# Reshaping a minibinder against a LamB/YcsF family protein

The binder covers a largely hydrophobic surface of a LamB/YcsF family protein, where exposed strand edges lie between helices from either end of the target chain.

Target: MLKGVMRAVLAYDPSLPLMVMATADPGPFRALAAEMGISIWFETFADRAYDAQGHLVSRRLPNAVHHDEATIVAQAVALARGEALTASGGSALKLPCDTICVHGDNPESVAAVRAIREAFDSLVEA

Starting 65-residue binder: LRYLFILRPDGSWVLIPVPLPGEEDVEDVETTTLYVDDEDDDEPIELIIYRAKGLPWVEIPNEDY

A model of the two together, with the target as the first chain:
């Protein structure tokens, strides 16, 4: 199935990156992408909690969504810098990151977008 | 809407507001749907190609976001 998706993207336009959800063990995915000649982007989320295995905590569970602006901004910065997150349960988690998503249906997340933009602009040396 | 920060080769991040499936279009964000036959399923796999701010990329729609 994943190879079929990759073939279809390549047949349509080989320059298109395929965005996929980031995984804590990206090596096999990267190897496959390189073998097939497709670009991939790993998508991460600043406003969602992750479990110890690097999966998003189900929205049906409590604390699946970060509602604290400072927490959302800190997670976005950690993702952008390649630093470990604190997973649910307290363990350290590293994820590959090419994109960072913030959902617009949470008022705290929308406010955080402005703060993240400012923080990321500060990461680029003047 | 969802807000995507996309890393560029120069180390900067581009912010793109992107409509969720079924939401009205966002100005300057173009979408194209590509359908892929799945040999294990009678329904094709839907891929969405986005183009915004000179950046194209492909997503597999996911309702678990």
């Amino acid at each position: 199935m994943l190879k079929g998706v990759m073939r279809a993207v390549l047949a349509y336009d080989p320059s298109l990156p395929l965005m996929v959800m980031a995984t804590a063990d990206p090596g096999p995915f990267r190897a496959l992408a390189a073998e097939m000649g497709i670009s991939i982007w790993f998508e991460t989320f600043a406003d969602r909690a992750y479990d110890a295995q690097g999966h998003l905590v189900s929205r049906r569970l409590p604390n699946a969504v970060h509602h604290d602006e400072a927490t959302i901004v800190a997670q976005a910065v950690a993702l952008a810098r390649g630093e470990a997150l604190t997973a649910s349960g307290g363990s350290a988690l590293k994820l590959p990151c090419d994109t960072i998503c913030v959902h617009g249906d949470n008022p705290e997340s929308v406010a955080a977008v402005r703060a993240i933009r400012e923080a990321f602009d500060s990461l680029v040396e003047a | 809407l969802r807000y995507l920060f996309i890393l560029r080769p120069d180390g900067s991040w581009v912010l793109i507001p992107v409509p969720l499936p079924g939401e009205e279009d966002v100005e300057d964000v173009e979408t194209t749907t590509l359908y892929v036959d799945d040999e294990d399923d009678d329904e094709p796999i839907e891929l969405i190609i986005y183009r915004a701010k000179g950046l194209p990329w492909v997503e597999i729609p996911n309702e678990d976001y």

Every structure and binding outcome here comes from computed models of the complex, not from measurement. Each round alters the baseline, the best design so far, and its replacements carry forward only if they improve on it.

## Round 1: Trp13Val+Trp57Ile

Do these replacements make the binder stickier?

Result: No, it is predicted to be less sticky.

On the binder's second strand, Trp13 spans target Ala80, Asp98, Thr99, Ile100 and Phe120. The much smaller valine keeps only Phe120. Binder Ile57 preserves the contacts with target Met19 and Trp41, so position 13 is the likelier cause.

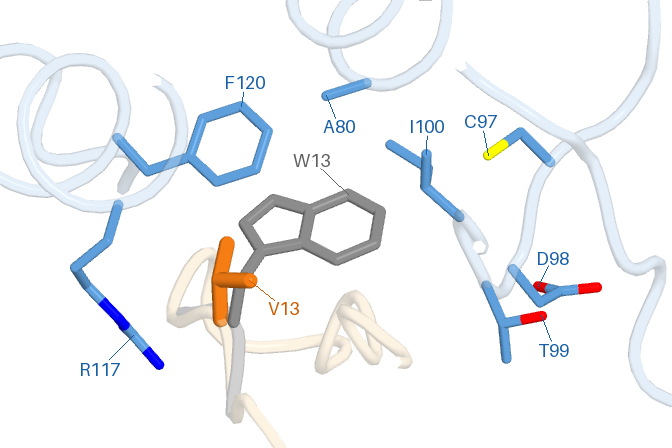
Trp13Val, with the old side chain gray, the new one orange, and target residues including Ala80 and Phe120 blue. Only one of the repeated predictions is pictured each time, with dashes for its possible hydrogen bonds; the text follows the consensus of the predictions, so the two can differ.

## Round 2: Phe5Trp+Leu15Met

Would this variant outcompete the baseline?

Result: Plausibly not; the models look evenly matched.

On the binder's first strand, Trp5 gains target Val102 but gives up packing against Ile100 and Arg117. Binder Met15 only grazes target Val113, where leucine rested. Gains and losses may cancel.

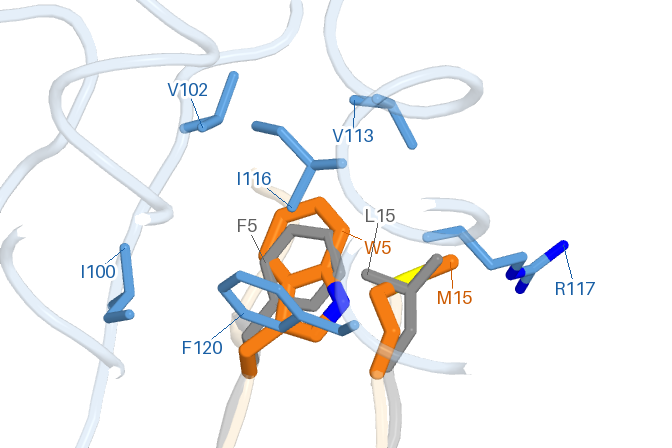
Phe5Trp+Leu15Met near target Val102, Val113 and Arg117.

## Round 3: Asp10Asn+Asn62Pro

Would one anticipate weaker binding here?

Result: No, comparable binding is predicted.

Neither loop position holds the target steadily, before or after, which may explain the indifference.

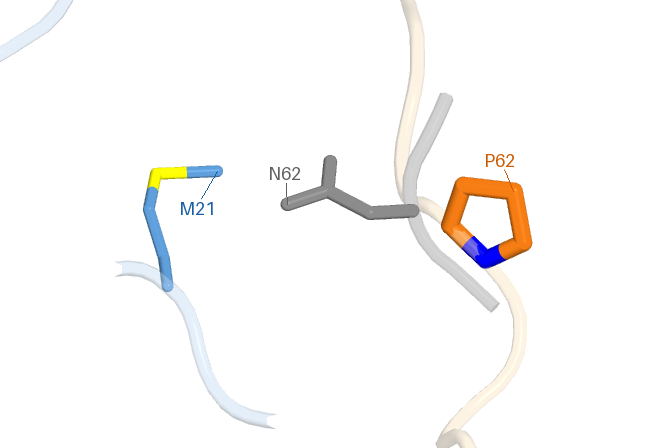
Asn62Pro near target Met21.

## Round 4: Phe5Trp+Leu7Ile+Asp64Tyr+Tyr65Phe

Does this variant retain less affinity than the baseline?

Result: No, it is predicted to hold more, and becomes the baseline.

This time binder Trp5 adds target Val102 while keeping Ile100, Val113, Ile116, Arg117 and Phe120. Binder Ile7 preserves the backbone hydrogen bond to target Asp98, while the tail loses its bonds to target Arg48 and Arg59. The larger ring plausibly fills its hydrophobic pocket better, though its effect is not isolated.

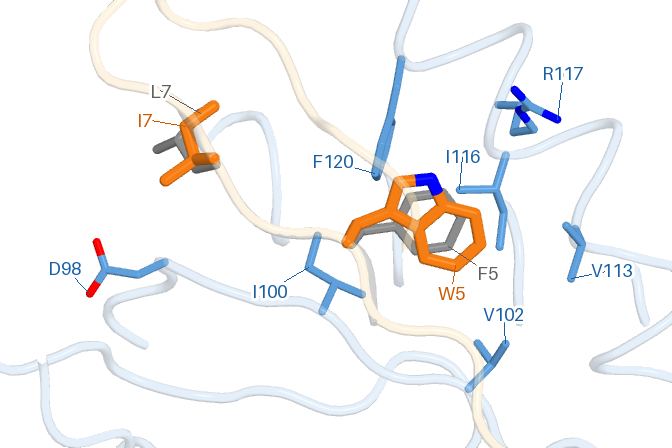
Phe5Trp+Leu7Ile near target Asp98, Val102 and Phe120.

## Round 5: Leu4Val+Trp5Phe+Val36Phe+Ile49Met

Does this combination help or hurt?

Result: It hurts predicted binding badly.

Binder Phe5 stops packing against target Ile100 and Val102, Val4 loses target Cys101, and Met49 withdraws from target Tyr12. Binder Phe36 reaches more of the target's first helix, apparently too little compensation.

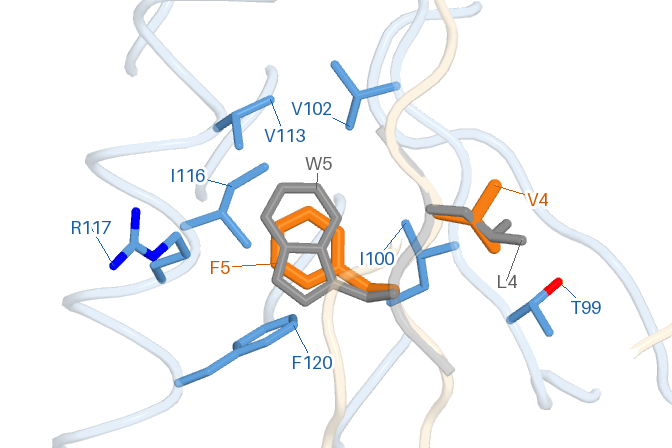
Leu4Val+Trp5Phe near target Thr99, Ile100 and Val102.

## Round 6: Trp13Tyr+Leu15Asp

How would you rate this pair for binding?

Result: Most likely harmful, by prediction.

Binder Tyr13 forms hydrogen bonds with target Arg117 and Asp121, and Asp15 makes a salt bridge to target Arg117. But tryptophan's packing against target Ala80 and Asp98 through Ile100 disappears. Polar contacts compete with water and may not repay that loss.

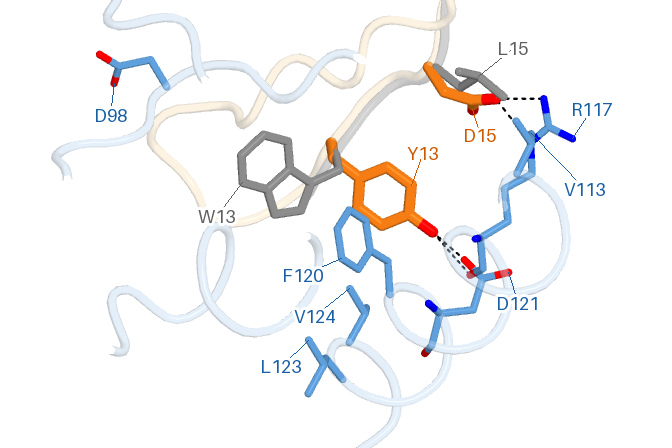
Trp13Tyr+Leu15Asp near target Arg117, Phe120 and Asp121.

## Round 7: Val36Leu+Pro56Arg+Val58Leu+Tyr64Asp

Is the binder stickier with these replacements?

Result: No, it is modelled as less sticky.

On the binder's fifth strand, Arg56 adds bonds to target Asp13 and Ser15, and Leu58 keeps valine's partners. Binder Asp64 regains target Arg48. Although binder Ile49 loses target Leu16, the contacts do not clearly explain the decline.

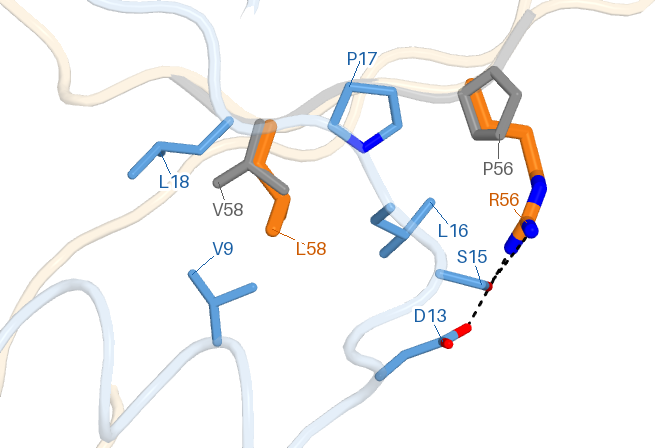
Pro56Arg+Val58Leu near target Asp13, Ser15 and Leu16.

## Round 8: Pro56Arg+Phe65Asn

Would this variant beat the baseline to the target?

Result: Plausibly yes, the models say, and it becomes the baseline.

Binder Arg56 keeps proline's contact with target Leu16, adding a salt bridge to Asp13 and a hydrogen bond to Ser15. Where Phe65 had no stable partner, binder Asn65 settles against target Phe45 and Leu56, its backbone bonding to Arg48 and Arg59. Arginine made the same contacts in round 7, so it does not guarantee improvement.

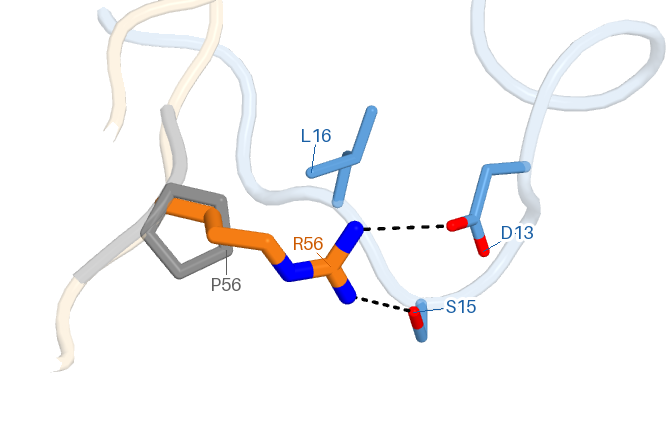
Pro56Arg near target Asp13, Ser15 and Leu16.

## Round 9: Tyr3Pro+Trp13Ile+Leu15Ile+Leu47Ala

Should we anticipate that this variant binds less well?

Result: Yes, far weaker binding is predicted.

Proline lacks an amide hydrogen, and binder position 3 loses its backbone pairing with target Val102. The pose shifts, with binder Ile13 and Ile15 now pairing along that target strand. Binder Ala47 also loses target Val5. Disrupted strand pairing is a plausible contributor.

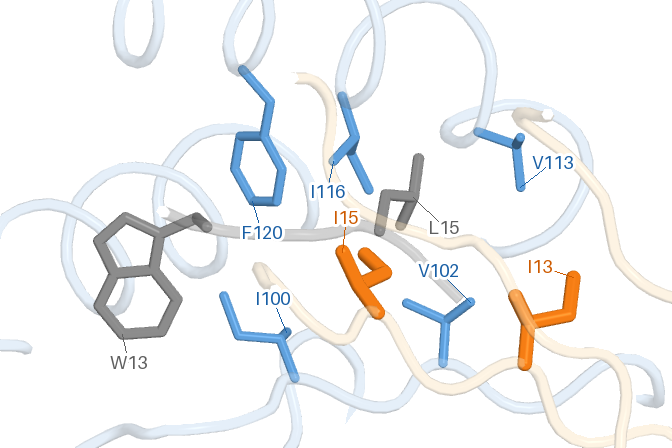
Trp13Ile+Leu15Ile near target Ile100 and Val102, with the old binder laid onto the new pose.

## Round 10: Leu4Ser+Val36Ala+Val58Phe+Ile60Met

Does this variant keep less affinity?

Result: No, its computed affinity is about the same.

The binder's smaller Ser4 and Ala36 only brush target Cys101 and Ala8, respectively, while Met60 stays on target Val5. Binder Phe58 extends to target Tyr12, perhaps offsetting the lost packing.

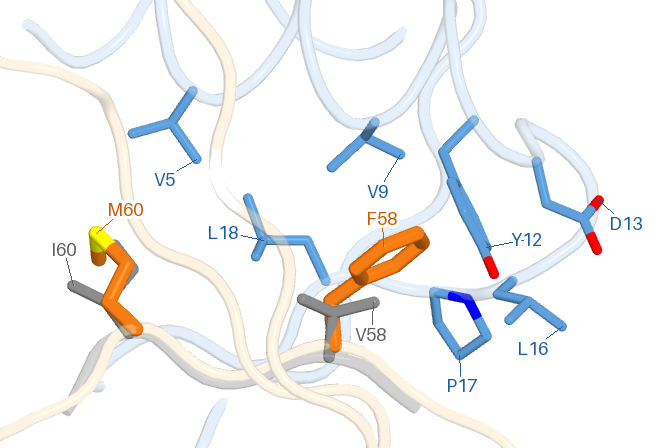
Val58Phe+Ile60Met near target Val5, Val9 and Tyr12.

## Round 11: Tyr3Phe+Leu34Ile

Does this pair help or hurt?

Result: It helps predicted binding, giving a new baseline.

Binder Phe3 keeps target Val102, Gly104 and Val113, and Ile34, on the third strand, keeps target Tyr12. Elsewhere, binder Ile45 and Leu47 gain target Ala8. Shedding a hydroxyl may suit the nonpolar site, or packing on the helix may improve; the round cannot separate these.

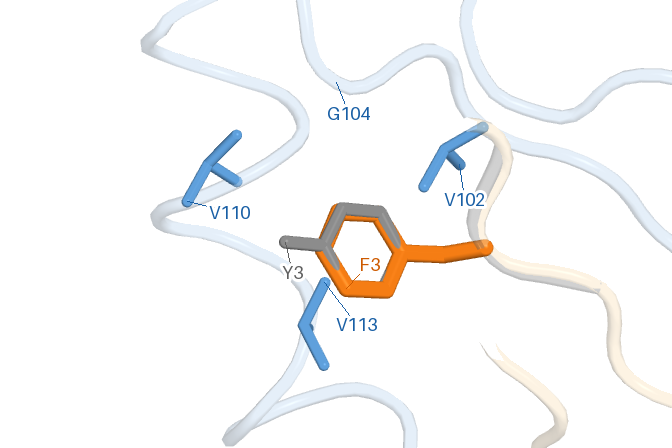
Tyr3Phe near target Val102, Val110 and Val113.

## Round 12: Trp13Arg+Leu47Met+Val58Phe+Asn65Met

How does this set rate for binding?

Result: Most likely very harmful, according to the models.

Binder Arg13 loses target Asp98, Thr99 and Ile100, and binder Ile7 loses its backbone bond to target Asp98. Binder Met47 trades target Ala8 and Val9 for Val5, while Met65 loses target Met21 and Leu56. A flexible, charged chain probably substitutes poorly for tryptophan's broad ring.

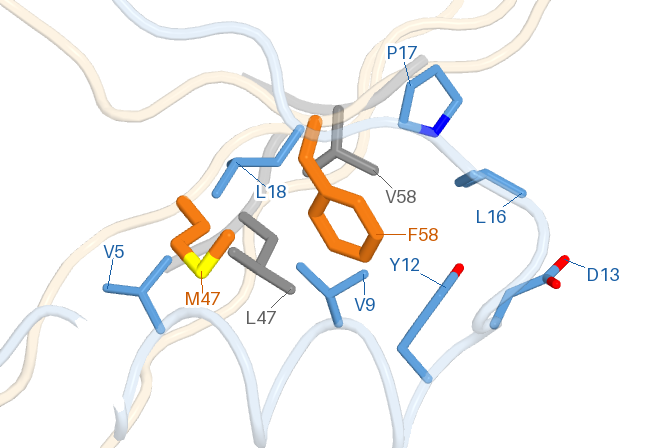
Leu47Met+Val58Phe near target Val5, Val9 and Tyr12.

## Round 13: Leu1Gln+Leu4Phe+Trp5Phe+Val36Leu

Do these replacements yield a stickier binder?

Result: No, a far less sticky one is predicted.

Binder Phe4 adds target Met19 and Glu43, but binder Arg2 loses its salt bridge to that glutamate. Binder Phe5 again surrenders packing against target Ile100 and Val102. The other replacements keep their partners.

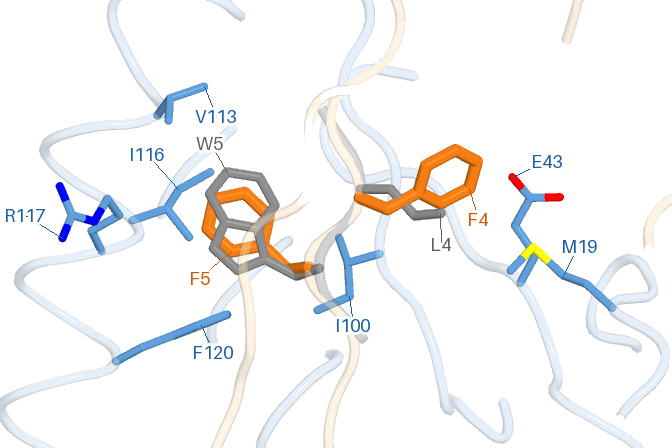
Leu4Phe+Trp5Phe near target Met19, Glu43 and Ile100.

## Round 14: Phe3Tyr+Trp5Phe+Leu55Asp+Asn65Tyr

Would this variant win a competition with the baseline?

Result: No, it is predicted to lose by a wide margin.

Binder Tyr3 and Phe5 both stop packing against target Val102, and Phe5 also loosens from target Ile100 and Val113. Binder Tyr65 loses target Met21 and Phe45, while position 55 stays off the interface. Backbone pairing survives, which suggests a side-chain problem.

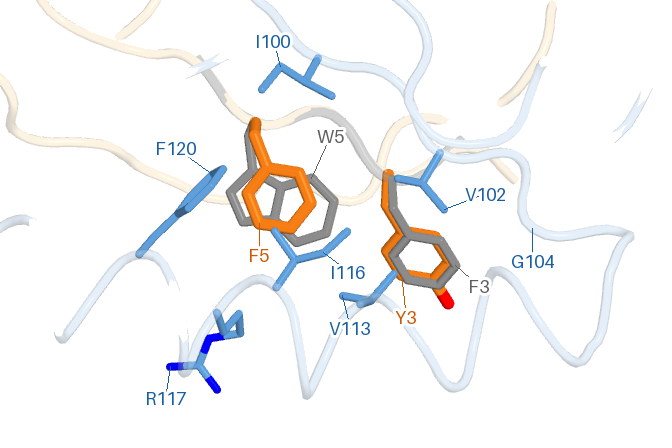
Phe3Tyr+Trp5Phe near target Ile100, Val102 and Val113.

## Round 15: Phe3Tyr+Trp5Phe+Tyr64Asp+Asn65Tyr

Would you anticipate poorer binding than the baseline's?

Result: Yes, the prediction is much poorer.

Binder Phe5 again sheds packing against target Ile100 and Val102. In the baseline, binder Tyr64 lies against target Arg59 and His103 and hydrogen-bonds to Asp105. The shorter aspartate sustains none of this, so both pocket and tail may contribute.

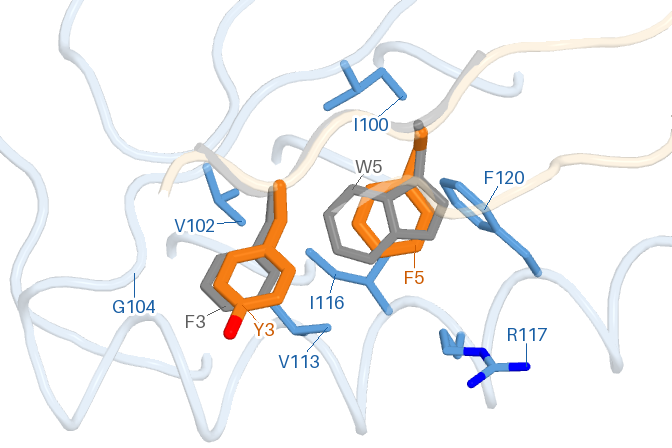
Phe3Tyr+Trp5Phe near target Val102, Gly104 and Phe120.

## Round 16: Arg2Trp+Trp5Ile

Is less affinity retained with this pair?

Result: Yes, modelled affinity falls.

Uncharged binder Trp2 cannot form the salt bridge to target Glu43. Binder Ile5 reaches only target Ile100 and Phe120, probably leaving the pocket underfilled.

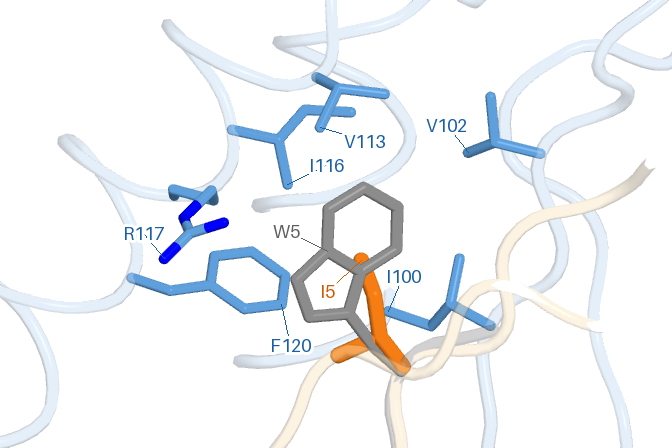
Trp5Ile near target Ile100, Val113 and Phe120.

## Round 17: Arg2Ser+Leu4Val+Leu47Val+Ile60Val

Do these replacements help or hurt?

Result: They hurt predicted binding.

Every side chain shrinks. Binder Ser2 loses the salt bridge to target Glu43, and Val47 leaves target Val9 and only skims Ala8. Binder Val4 and Val60 keep their partners, making them less likely causes.

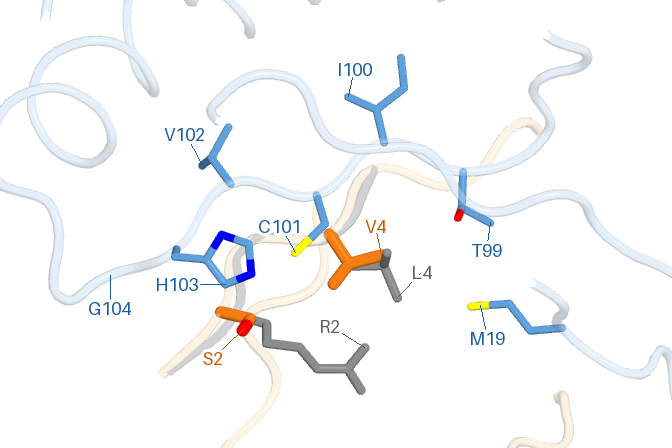
Arg2Ser+Leu4Val near target Cys101 and His103.

## What this target wants

The best design comes from round 11 and is predicted to bind far better than the start, with a confidently modelled interface. It carries Tyr3Phe+Phe5Trp+Leu7Ile+Leu34Ile+Pro56Arg+Asp64Tyr+Tyr65Asn.

Final binder: LRFLWIIRPDGSWVLIPVPLPGEEDVEDVETTTIYVDDEDDDEPIELIIYRAKGLRWVEIPNEYN

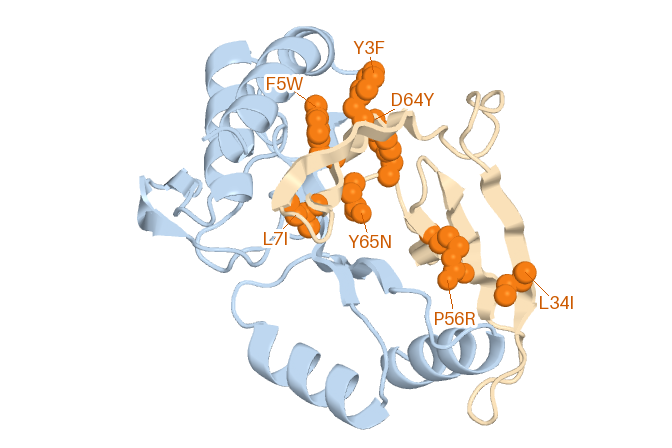
The final complex, with the target pale blue, the binder pale orange, and side chains that differ from the start as orange spheres.

The predictions favor backbone pairing along the target's strand edges through binder positions 1, 3, 5, 7 and 58, reinforced by aromatic Phe3, Trp5 and Trp13. Every variant that removes Trp5 or Trp13 fares worse, although always alongside other replacements, and adding Trp5 in round 2 brings no net gain.

Against the target's first helix, the favored design places hydrophobic side chains at binder positions 34, 36, 45, 47, 49, 58 and 60, with some latitude in size. It matches binder Arg2 and Arg56 to target Glu43 and Asp13, respectively, and rests its Tyr64 and Asn65 tail near target Arg59.

The predictions argue against proline in the first strand, shrinking the tryptophans, or trading their broad packing for polar contacts.